Nanobody substitutions against pre-mRNA-splicing factor 38

The target, pre-mRNA-splicing factor 38 from Glomeraceae (possibly one domain of it): MANRTVSDAIAVHGTNPQYLIEKIMRTRIYESLYWKEFCFGLTAETLIDRAIELTSFGGEYGNQKPTEFLCLTLKLLQLQPNKDIVMEFIRNEDYKYLRVLGAFYLRLVGNSLEIYQTLEPLLNDYRKLRKRTSEGDFEIVCVDEFIEELLKEERVCDTILPRMLKRHVLEENGELPLRESVLQGLADEEEKSSDTKDEEQEEEQKEKQEQEGEEEENDLPLR

The starting nanobody: EVQLVESGGGLVQPGGSLRLSCAASGFTISDDALAWFRQAPGKEREGVSGIDLKEGRTYYADSVKGRFTISSDNAKNTVYLQMNSLRPEDTAVYYCARLNPDYDGFLNDLVYPYWGKGTLVTVSS

Predicted structure:
Amino acid sequence: MANRTVSDAIAVHGTNPQYLIEKIMRTRIYESLYWKEFCFGLTAETLIDRAIELTSFGGEYGNQKPTEFLCLTLKLLQLQPNKDIVMEFIRNEDYKYLRVLGAFYLRLVGNSLEIYQTLEPLLNDYRKLRKRTSEGDFEIVCVDEFIEELLKEERVCDTILPRMLKRHVLEENGELPLRESVLQGLADEEEKSSDTKDEEQEEEQKEKQEQEGEEEENDLPLR
Amino acid sequence: EVQLVESGGGLVQPGGSLRLSCAASGFTISDDALAWFRQAPGKEREGVSGIDLKEGRTYYADSVKGRFTISSDNAKNTVYLQMNSLRPEDTAVYYCARLNPDYDGFLNDLVYPYWGKGTLVTVSS
């Protein structure tokens, strides 16, 4: 595969970052039309343009097809963008899929402390996302639910996540505050963002209904 | 039947050295990838080092780089972990594991379905 190594690759979790995606999945991504037409040759800057066009996230669906989300994830692992760029993805309030793409990338390459510190503030984001299911349909997953999966689950979007230190270890070392105090701050922010979540939920349900009725058009951005 | 048998553990003083062996049977290591993991009492199991013999790659956790060396003897179907400059925090049960062939060798125990029973390494005065 022409994209096995980037000449400037820096090891993460004891390996080349792109190997955090399963070998079988990387092969399927490289063979996909979306990779060949839209991901080959991307830079960190031009990847943003593709990420803001995302209308869903997920892992693998249908007959072993990778989502566009996974394809862009693999490209990020090859590019290894500067941390400031990753933070721009995560802090972007305008494009929810760009935010969750950055969060997923950080969960794969970040250390435990920076993952907790950067992702836990996102637990106040209740905007609706469309998750592509294995059968090819969509289900609604809110941003906060996805972030909780990244922090708690061993496998997300058909990707095995690197192990993290348990939160209580970092609390005992004094590097993180108790999660209850972090959640208290998020509850205060939740009052301001709850109206946004309600509006986003209505929008996502409408898009899901339109997607199912016009499935071919709704798949065009995934090309 | 795939089997992995670790040996070479024991008691050693800080700064000392040990060499662990992982004898494999039921498959030929030359086309495979194996790794060493360790688990200290009361702690989570962590990856230490791995070797992908088909691709010719080795990898190490940051905590052991420069001190530990993974190697193999294909004729004996055995992988070794040379541990130098041992520290008390290296005290653990060390396990040999065989990678699921659908994955590349990264140090996450979830991608290793076959494990040995382990060998205890104790580093203390």

The site includes the target's helical residues Tyr19, Leu20, Lys23 and Arg26, and loops bearing Thr15, Glu22, Glu154, Ile160 and Arg163. The nanobody meets it mainly through CDR3, its third binding loop. Numbering is sequential along each chain.

Every structure and effect on binding here is computed, not measured. Each design makes substitutions in the incumbent, the best nanobody so far, and is compared with it.

Design 1. Is predicted binding lost with Tyr103→Phe and Gly105→Thr?

Result: Yes, it declines. In CDR3, Tyr103 hydrogen-bonds to the target's Glu22 and Arg155 and rests against Glu22 and Ile160. Phenylalanine lacks its hydroxyl, while threonine adds bulk where Gly105 grazes target Thr15. Either could matter, but the variant has no reliable pose to inspect.

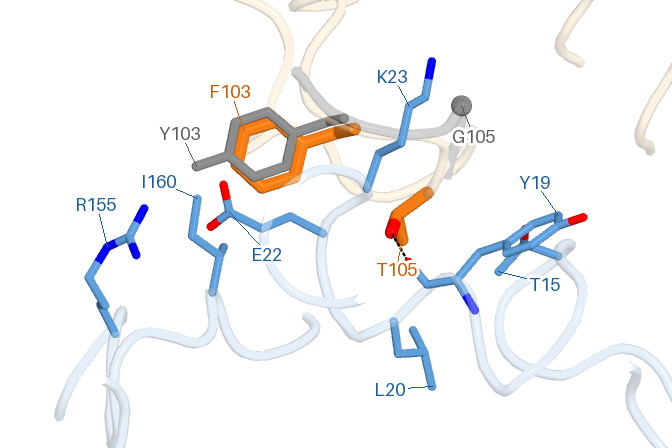
Tyr103→Phe and Gly105→Thr near target Thr15, Glu22, Arg155 and Ile160, with old side chains gray, new ones orange and target residues blue. The close-ups each come from a single predicted structure, whose polar contacts are dashed; the discussion ignores those that don't recur across predictions.

Design 2. Do Asp104→Thr and Gly105→Ala leave the target bound more firmly in the model?

Result: No, far less firmly. Asp104 lies against the target's Tyr19 and Lys23 and forms salt bridges with Lys23 and Arg26. The new contacts are uncertain, but neutral threonine cannot supply that charge, and alanine may restrict the loop.

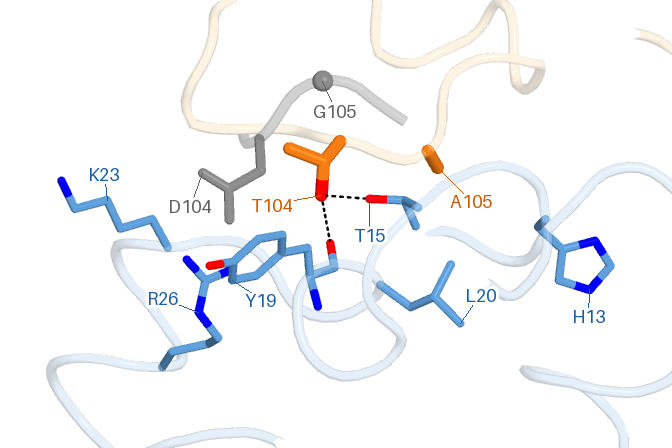
Asp104→Thr and Gly105→Ala near target Thr15, Tyr19, Lys23 and Arg26.

Design 3. Is the variant with Asp104→Ser and Leu107→Met a poorer predicted binder than the incumbent?

Result: Yes, a poorer one, with no dependable pose. Leu107 only brushes the target's His13, so losing the acid at 104 again seems the likelier cause.

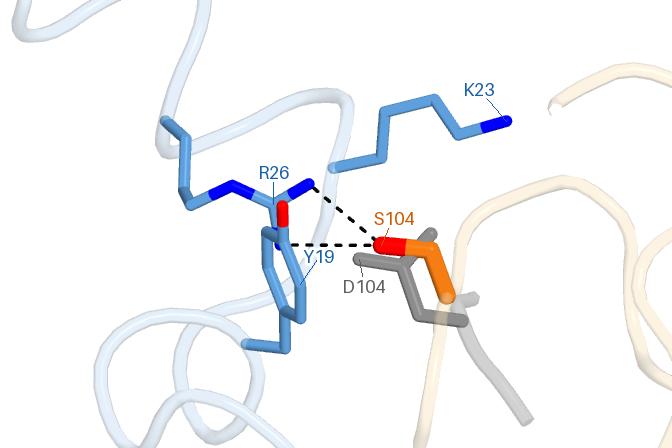
Asp104→Ser near target Tyr19, Lys23 and Arg26.

Design 4. What happens to modelled binding when the nanobody carries Tyr103→Pro and Val111→Leu?

Result: It probably deteriorates sharply. Both original CDR3 residues touch the target's Ile160. Leucine keeps valine's hydrophobic character, whereas proline removes the aromatic ring and constrains the backbone, making it the stronger suspect. The variant's placement is unresolved.

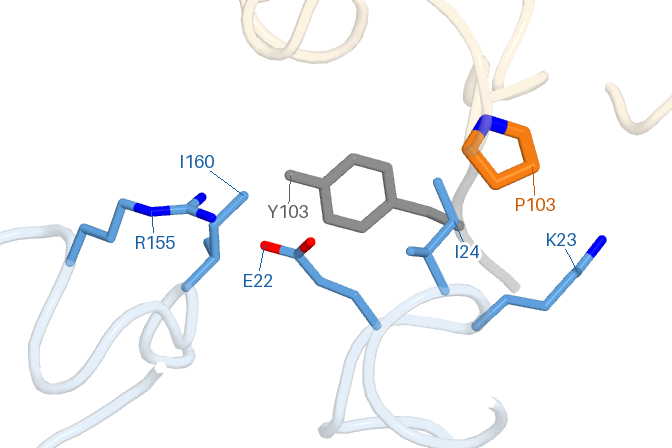
Tyr103→Pro, overlaid on the incumbent's pose, near target Glu22, Arg155 and Ile160.

Design 5. Would Tyr103→Ser and Gly105→Ala be expected to raise or lower binding?

Result: Lower it greatly, most likely, and no clear pose emerges. Serine has a hydroxyl but is probably too short to span the target's Glu22 and Ile160 as tyrosine does. Ala105 may share the blame.

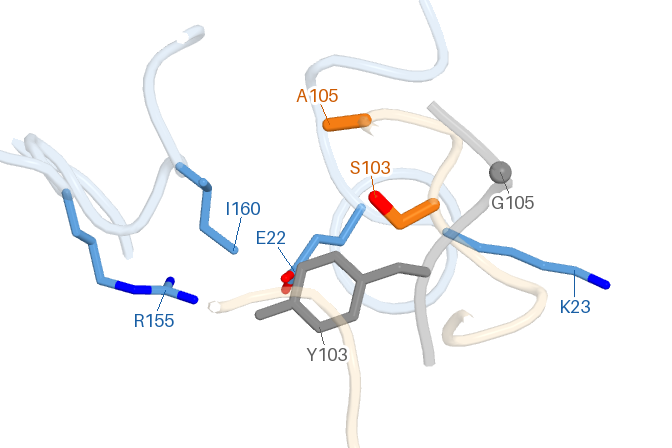
Tyr103→Ser and Gly105→Ala near target Glu22, Arg155 and Ile160.

Design 6. Might the variant with Glu55→Asp and Asn108→Arg be expected to bind more poorly?

Result: Yes, much poorer binding is expected. Glu55, in CDR2, has no lasting target contact, while Asn108, in CDR3, hydrogen-bonds to the backbone of target Leu161. A long, positive side chain may be unwelcome so near target Arg163, though no trustworthy pose confirms this.

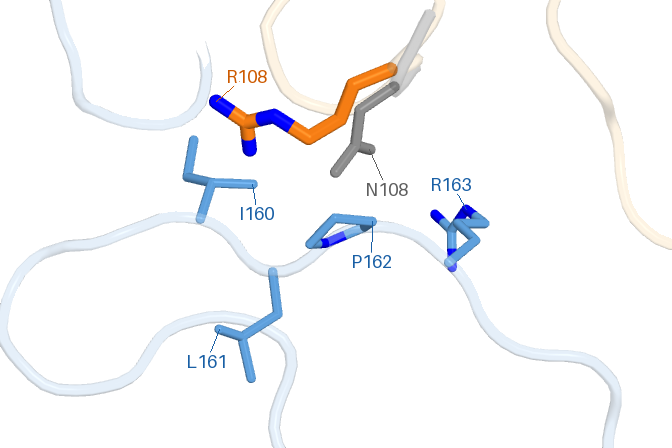
Asn108→Arg, overlaid on the incumbent's pose, near target Leu161, Pro162 and Arg163.

Design 7. Is predicted binding lost with Arg57→Ile and Leu110→Arg?

Result: Yes, it declines, and the pose is uncertain. Arg57, in CDR2, leans on the target's Tyr19. Leu110, in CDR3, nestles against the target's Glu154, Ile160 and Arg163. Arginine there might pair with Glu154, but it brings charge to a hydrophobic contact beside another arginine.

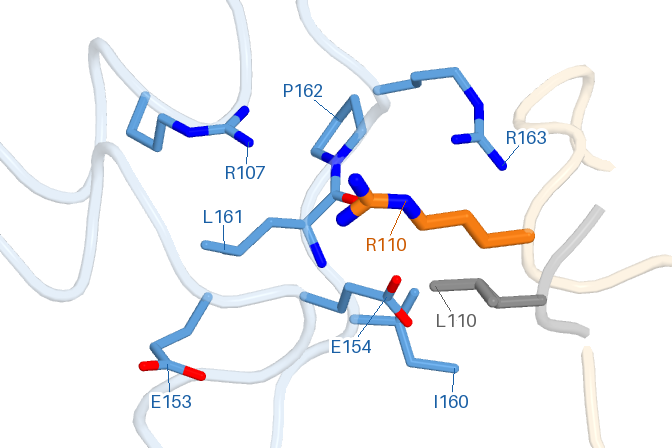
Leu110→Arg near target Glu154, Ile160 and Arg163.

Design 8. Do Gly105→Pro and Leu110→Arg give a firmer modelled hold on the target?

Result: No, a less firm one, without a settled pose. Arg110 accompanies another loss, suggesting that leucine's packing matters, although proline could also distort the loop at 105.

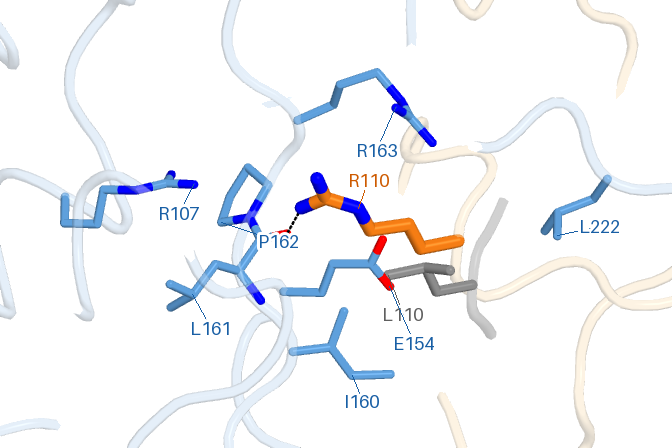
Leu110→Arg beside target Glu154, Ile160, Pro162 and Arg163.

Design 9. Is the variant with Asp102→Tyr and Tyr103→Lys a poorer predicted binder?

Result: Yes, far poorer. Asp102 makes a backbone-to-backbone hydrogen bond with target Lys23, which tyrosine could in principle keep. Lys103 gives up the ring and puts positive charge near the target's Lys23 and Arg155, a plausible problem, though its position is undetermined.

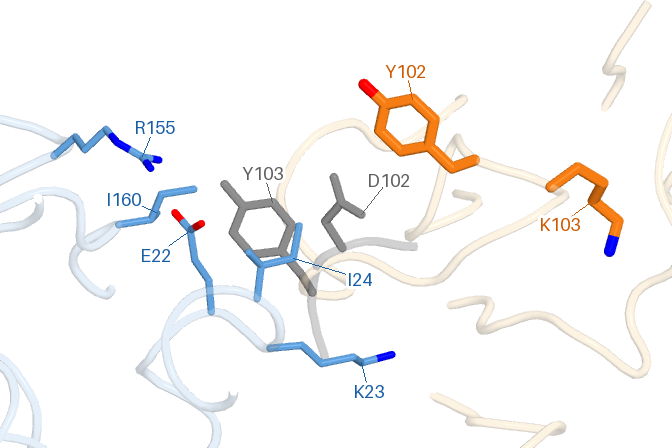
Asp102→Tyr and Tyr103→Lys, overlaid on the incumbent's pose, near target Glu22, Lys23 and Arg155.

Design 10. What happens to modelled binding with Asp102→Leu and Phe106→Asp?

Result: It probably falls steeply, and no credible pose is found. Phe106, in CDR3, sits against the target's Thr15 and Leu20, where burying a charge could be costly. Both substitutions at 102 also remove an acid, so the cause stays ambiguous.

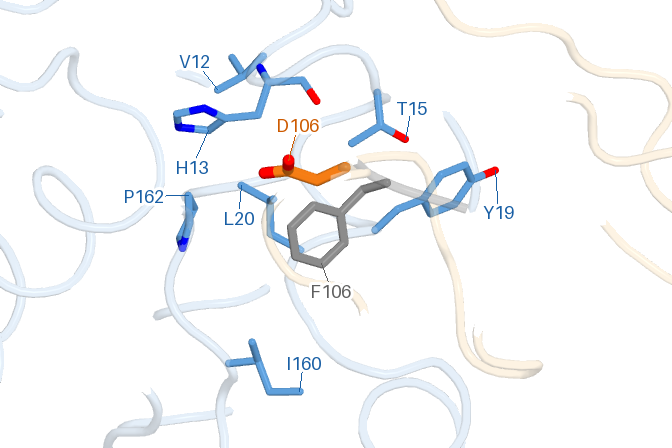
Phe106→Asp, overlaid on the incumbent's pose, near target Thr15, Tyr19 and Leu20.

Design 11. Would Asp104→Arg and Leu110→Phe be expected to raise or lower binding?

Result: Lower it substantially, most likely. Reversing the charge at 104 should turn attraction to the target's Lys23 and Arg26 into repulsion. Phenylalanine may also crowd leucine's space, but the new contacts cannot be established.

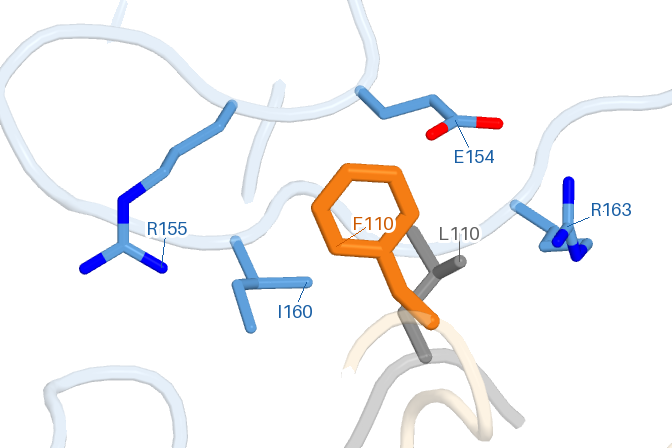
Leu110→Phe, overlaid on the incumbent's pose, near target Glu154, Ile160 and Arg163.

Design 12. Might the variant with Tyr59→Phe and Phe106→Trp be expected to bind more poorly?

Result: No; it should bind better, and it replaces the starting nanobody as incumbent. In CDR2, Phe59 keeps tyrosine's contact with target Gly14. Trp106 retains target Leu20 and trades Thr15 for His13 and Pro162. That wider reach may help, though neither substitution is tested alone. The gain comes despite Asp104 losing its salt bridge to target Lys23.

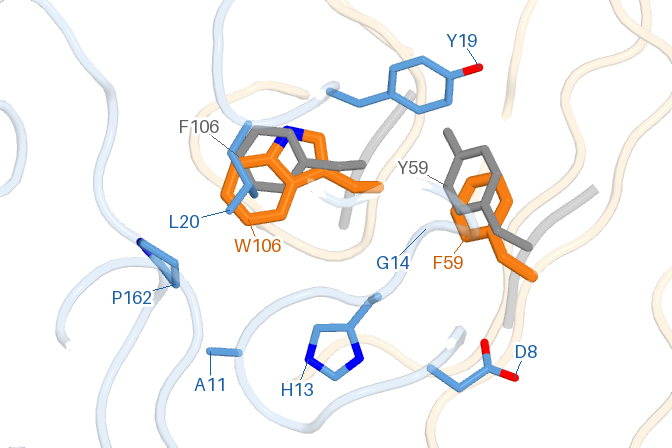
Phe106→Trp and Tyr59→Phe near target His13, Gly14, Leu20 and Pro162.

Design 13. Is predicted binding lost with Tyr103→Phe and Val111→Pro?

Result: Yes, it declines heavily, leaving no reliable pose. Tyr103 now rests on the target's Glu22 and Ile160 without steady hydrogen bonds, and Val111 only skims Ile160. These contacts do not explain so large a loss; proline may disturb the shape of CDR3.

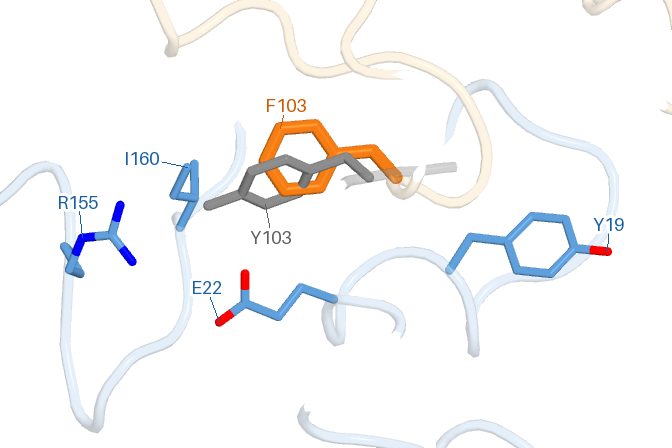
Tyr103→Phe, overlaid on the incumbent's pose, near target Glu22, Arg155 and Ile160.

Design 14. Do Leu99→Val and Leu110→Arg leave the target more firmly bound in the model?

Result: No, less firmly, and the placement is unclear. Leu99, in CDR3, has no persistent target contact. Arg110 has now fared worse with three different partners, which points to it without isolating it.

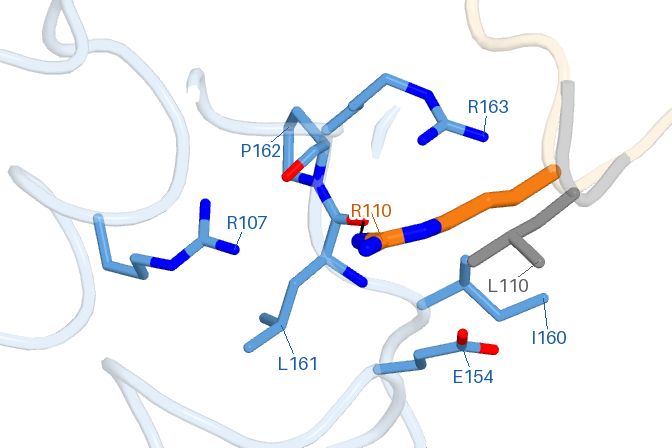
Leu110→Arg near target Glu154, Ile160, Leu161 and Arg163.

Design 15. Is the variant with Arg57→Ile and Trp106→Asn a poorer predicted binder?

Result: No, it is a better one and becomes the incumbent. Ile57 gives up the contact with target Tyr19, and Asn106 touches target Thr15 instead of His13, Leu20 and Pro162. Elsewhere, Tyr103 gains target Ile21 and framework Glu44 gains target Leu165. Asn108 loses its hydrogen bond to target Leu161, and framework Arg45 approaches the like-charged target Arg163.

These mixed changes do not clearly explain the gain, but position 106 evidently need not be aromatic. The presence of Ile57 here also strengthens the case against Arg110 in design 7.

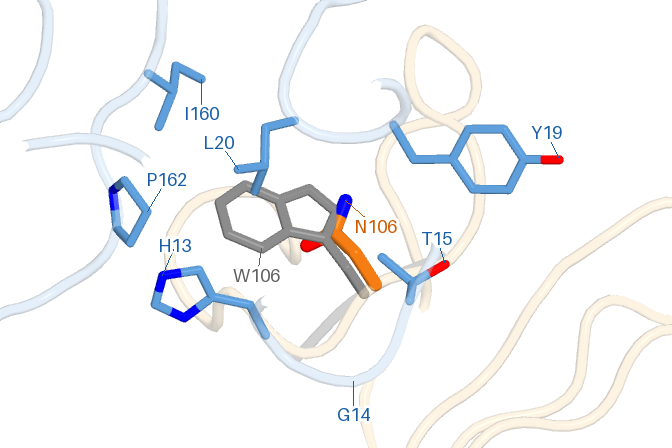
Trp106→Asn near target His13, Thr15, Tyr19, Leu20 and Pro162.

Design 16. What happens to modelled binding with Val111→Leu and Pro113→Thr?

Result: It probably improves, and both substitutions enter the incumbent. Leu111 lies against target Ile160 as valine did, perhaps fitting more snugly. Position 113 makes no steady contact before or after, though removing proline could relax CDR3. Phe59 gains target Thr15 as Asn106 loses it, and Asp109 stops packing against target Arg163 but keeps their salt bridge. Leu111 also appeared in design 4, making Pro103 the likelier culprit there.

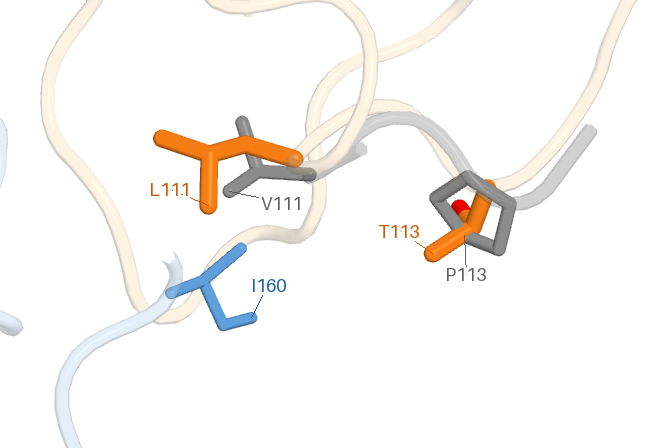
Val111→Leu and Pro113→Thr with target Ile160.

Design 17. Would Phe59→Tyr and Asp109→Pro be expected to raise or lower binding?

Result: Lower it greatly, most likely, with no convincing pose. Phe59 touches target Thr15, but tyrosine was accommodated here in the starting nanobody. Suspicion falls mainly on Pro109, which removes the salt bridge to target Arg163 and stiffens the loop.

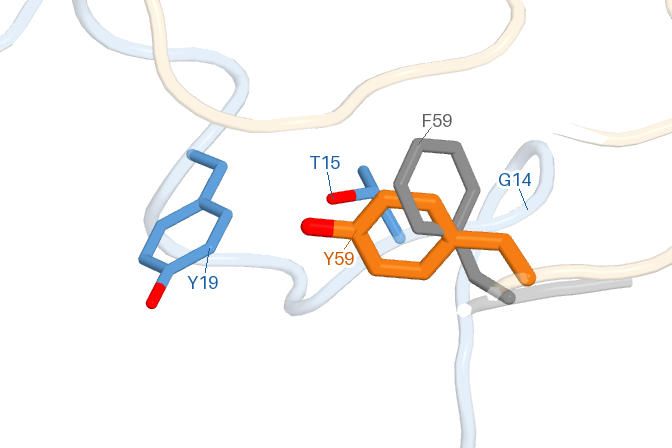
Phe59→Tyr near target Gly14, Thr15 and Tyr19.

The best overall is design 16: EVQLVESGGGLVQPGGSLRLSCAASGFTISDDALAWFRQAPGKEREGVSGIDLKEGITFYADSVKGRFTISSDNAKNTVYLQMNSLRPEDTAVYYCARLNPDYDGNLNDLLYTYWGKGTLVTVSS

It carries Arg57→Ile, Tyr59→Phe, Phe106→Asn, Val111→Leu and Pro113→Thr. It is predicted to bind far better than the starting nanobody, with moderate confidence in the modelled interface.

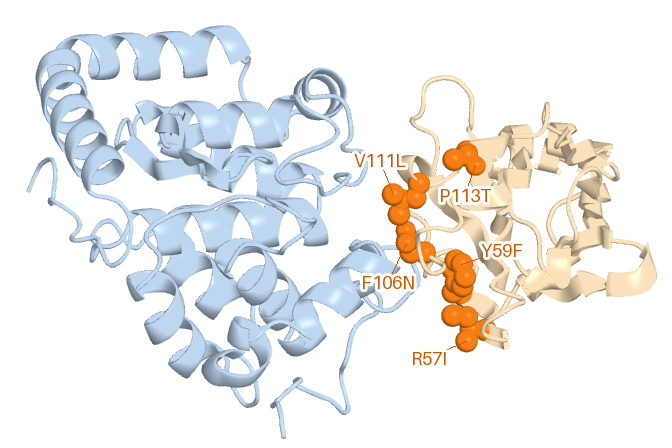
The whole final complex, with the target pale blue, the nanobody pale orange and side chains that differ from the start as orange spheres.

The predictions favor a CDR3 that combines acids with hydrophobic packing, although paired substitutions leave each position's role an inference. Acids at 104 and 109 meet the target's Arg26 and Arg163. Tyrosine at 103 covers the target's Leu20, Ile21 and Glu22, and leucines at 110 and 111 share target Ile160. Position 106 accepts an aromatic ring or neutral asparagine, which in the best design hydrogen-bonds to the backbone of target Tyr19. The backbones of Pro101 and Asp102 bond to target Lys23, that of Gly105 to Thr15, and that of Leu107 to His13.

The predictions weigh against replacing Tyr103, Asp104 or Gly105, placing arginine at 108 or 110 or aspartate at 106, and introducing proline at 109 or 111.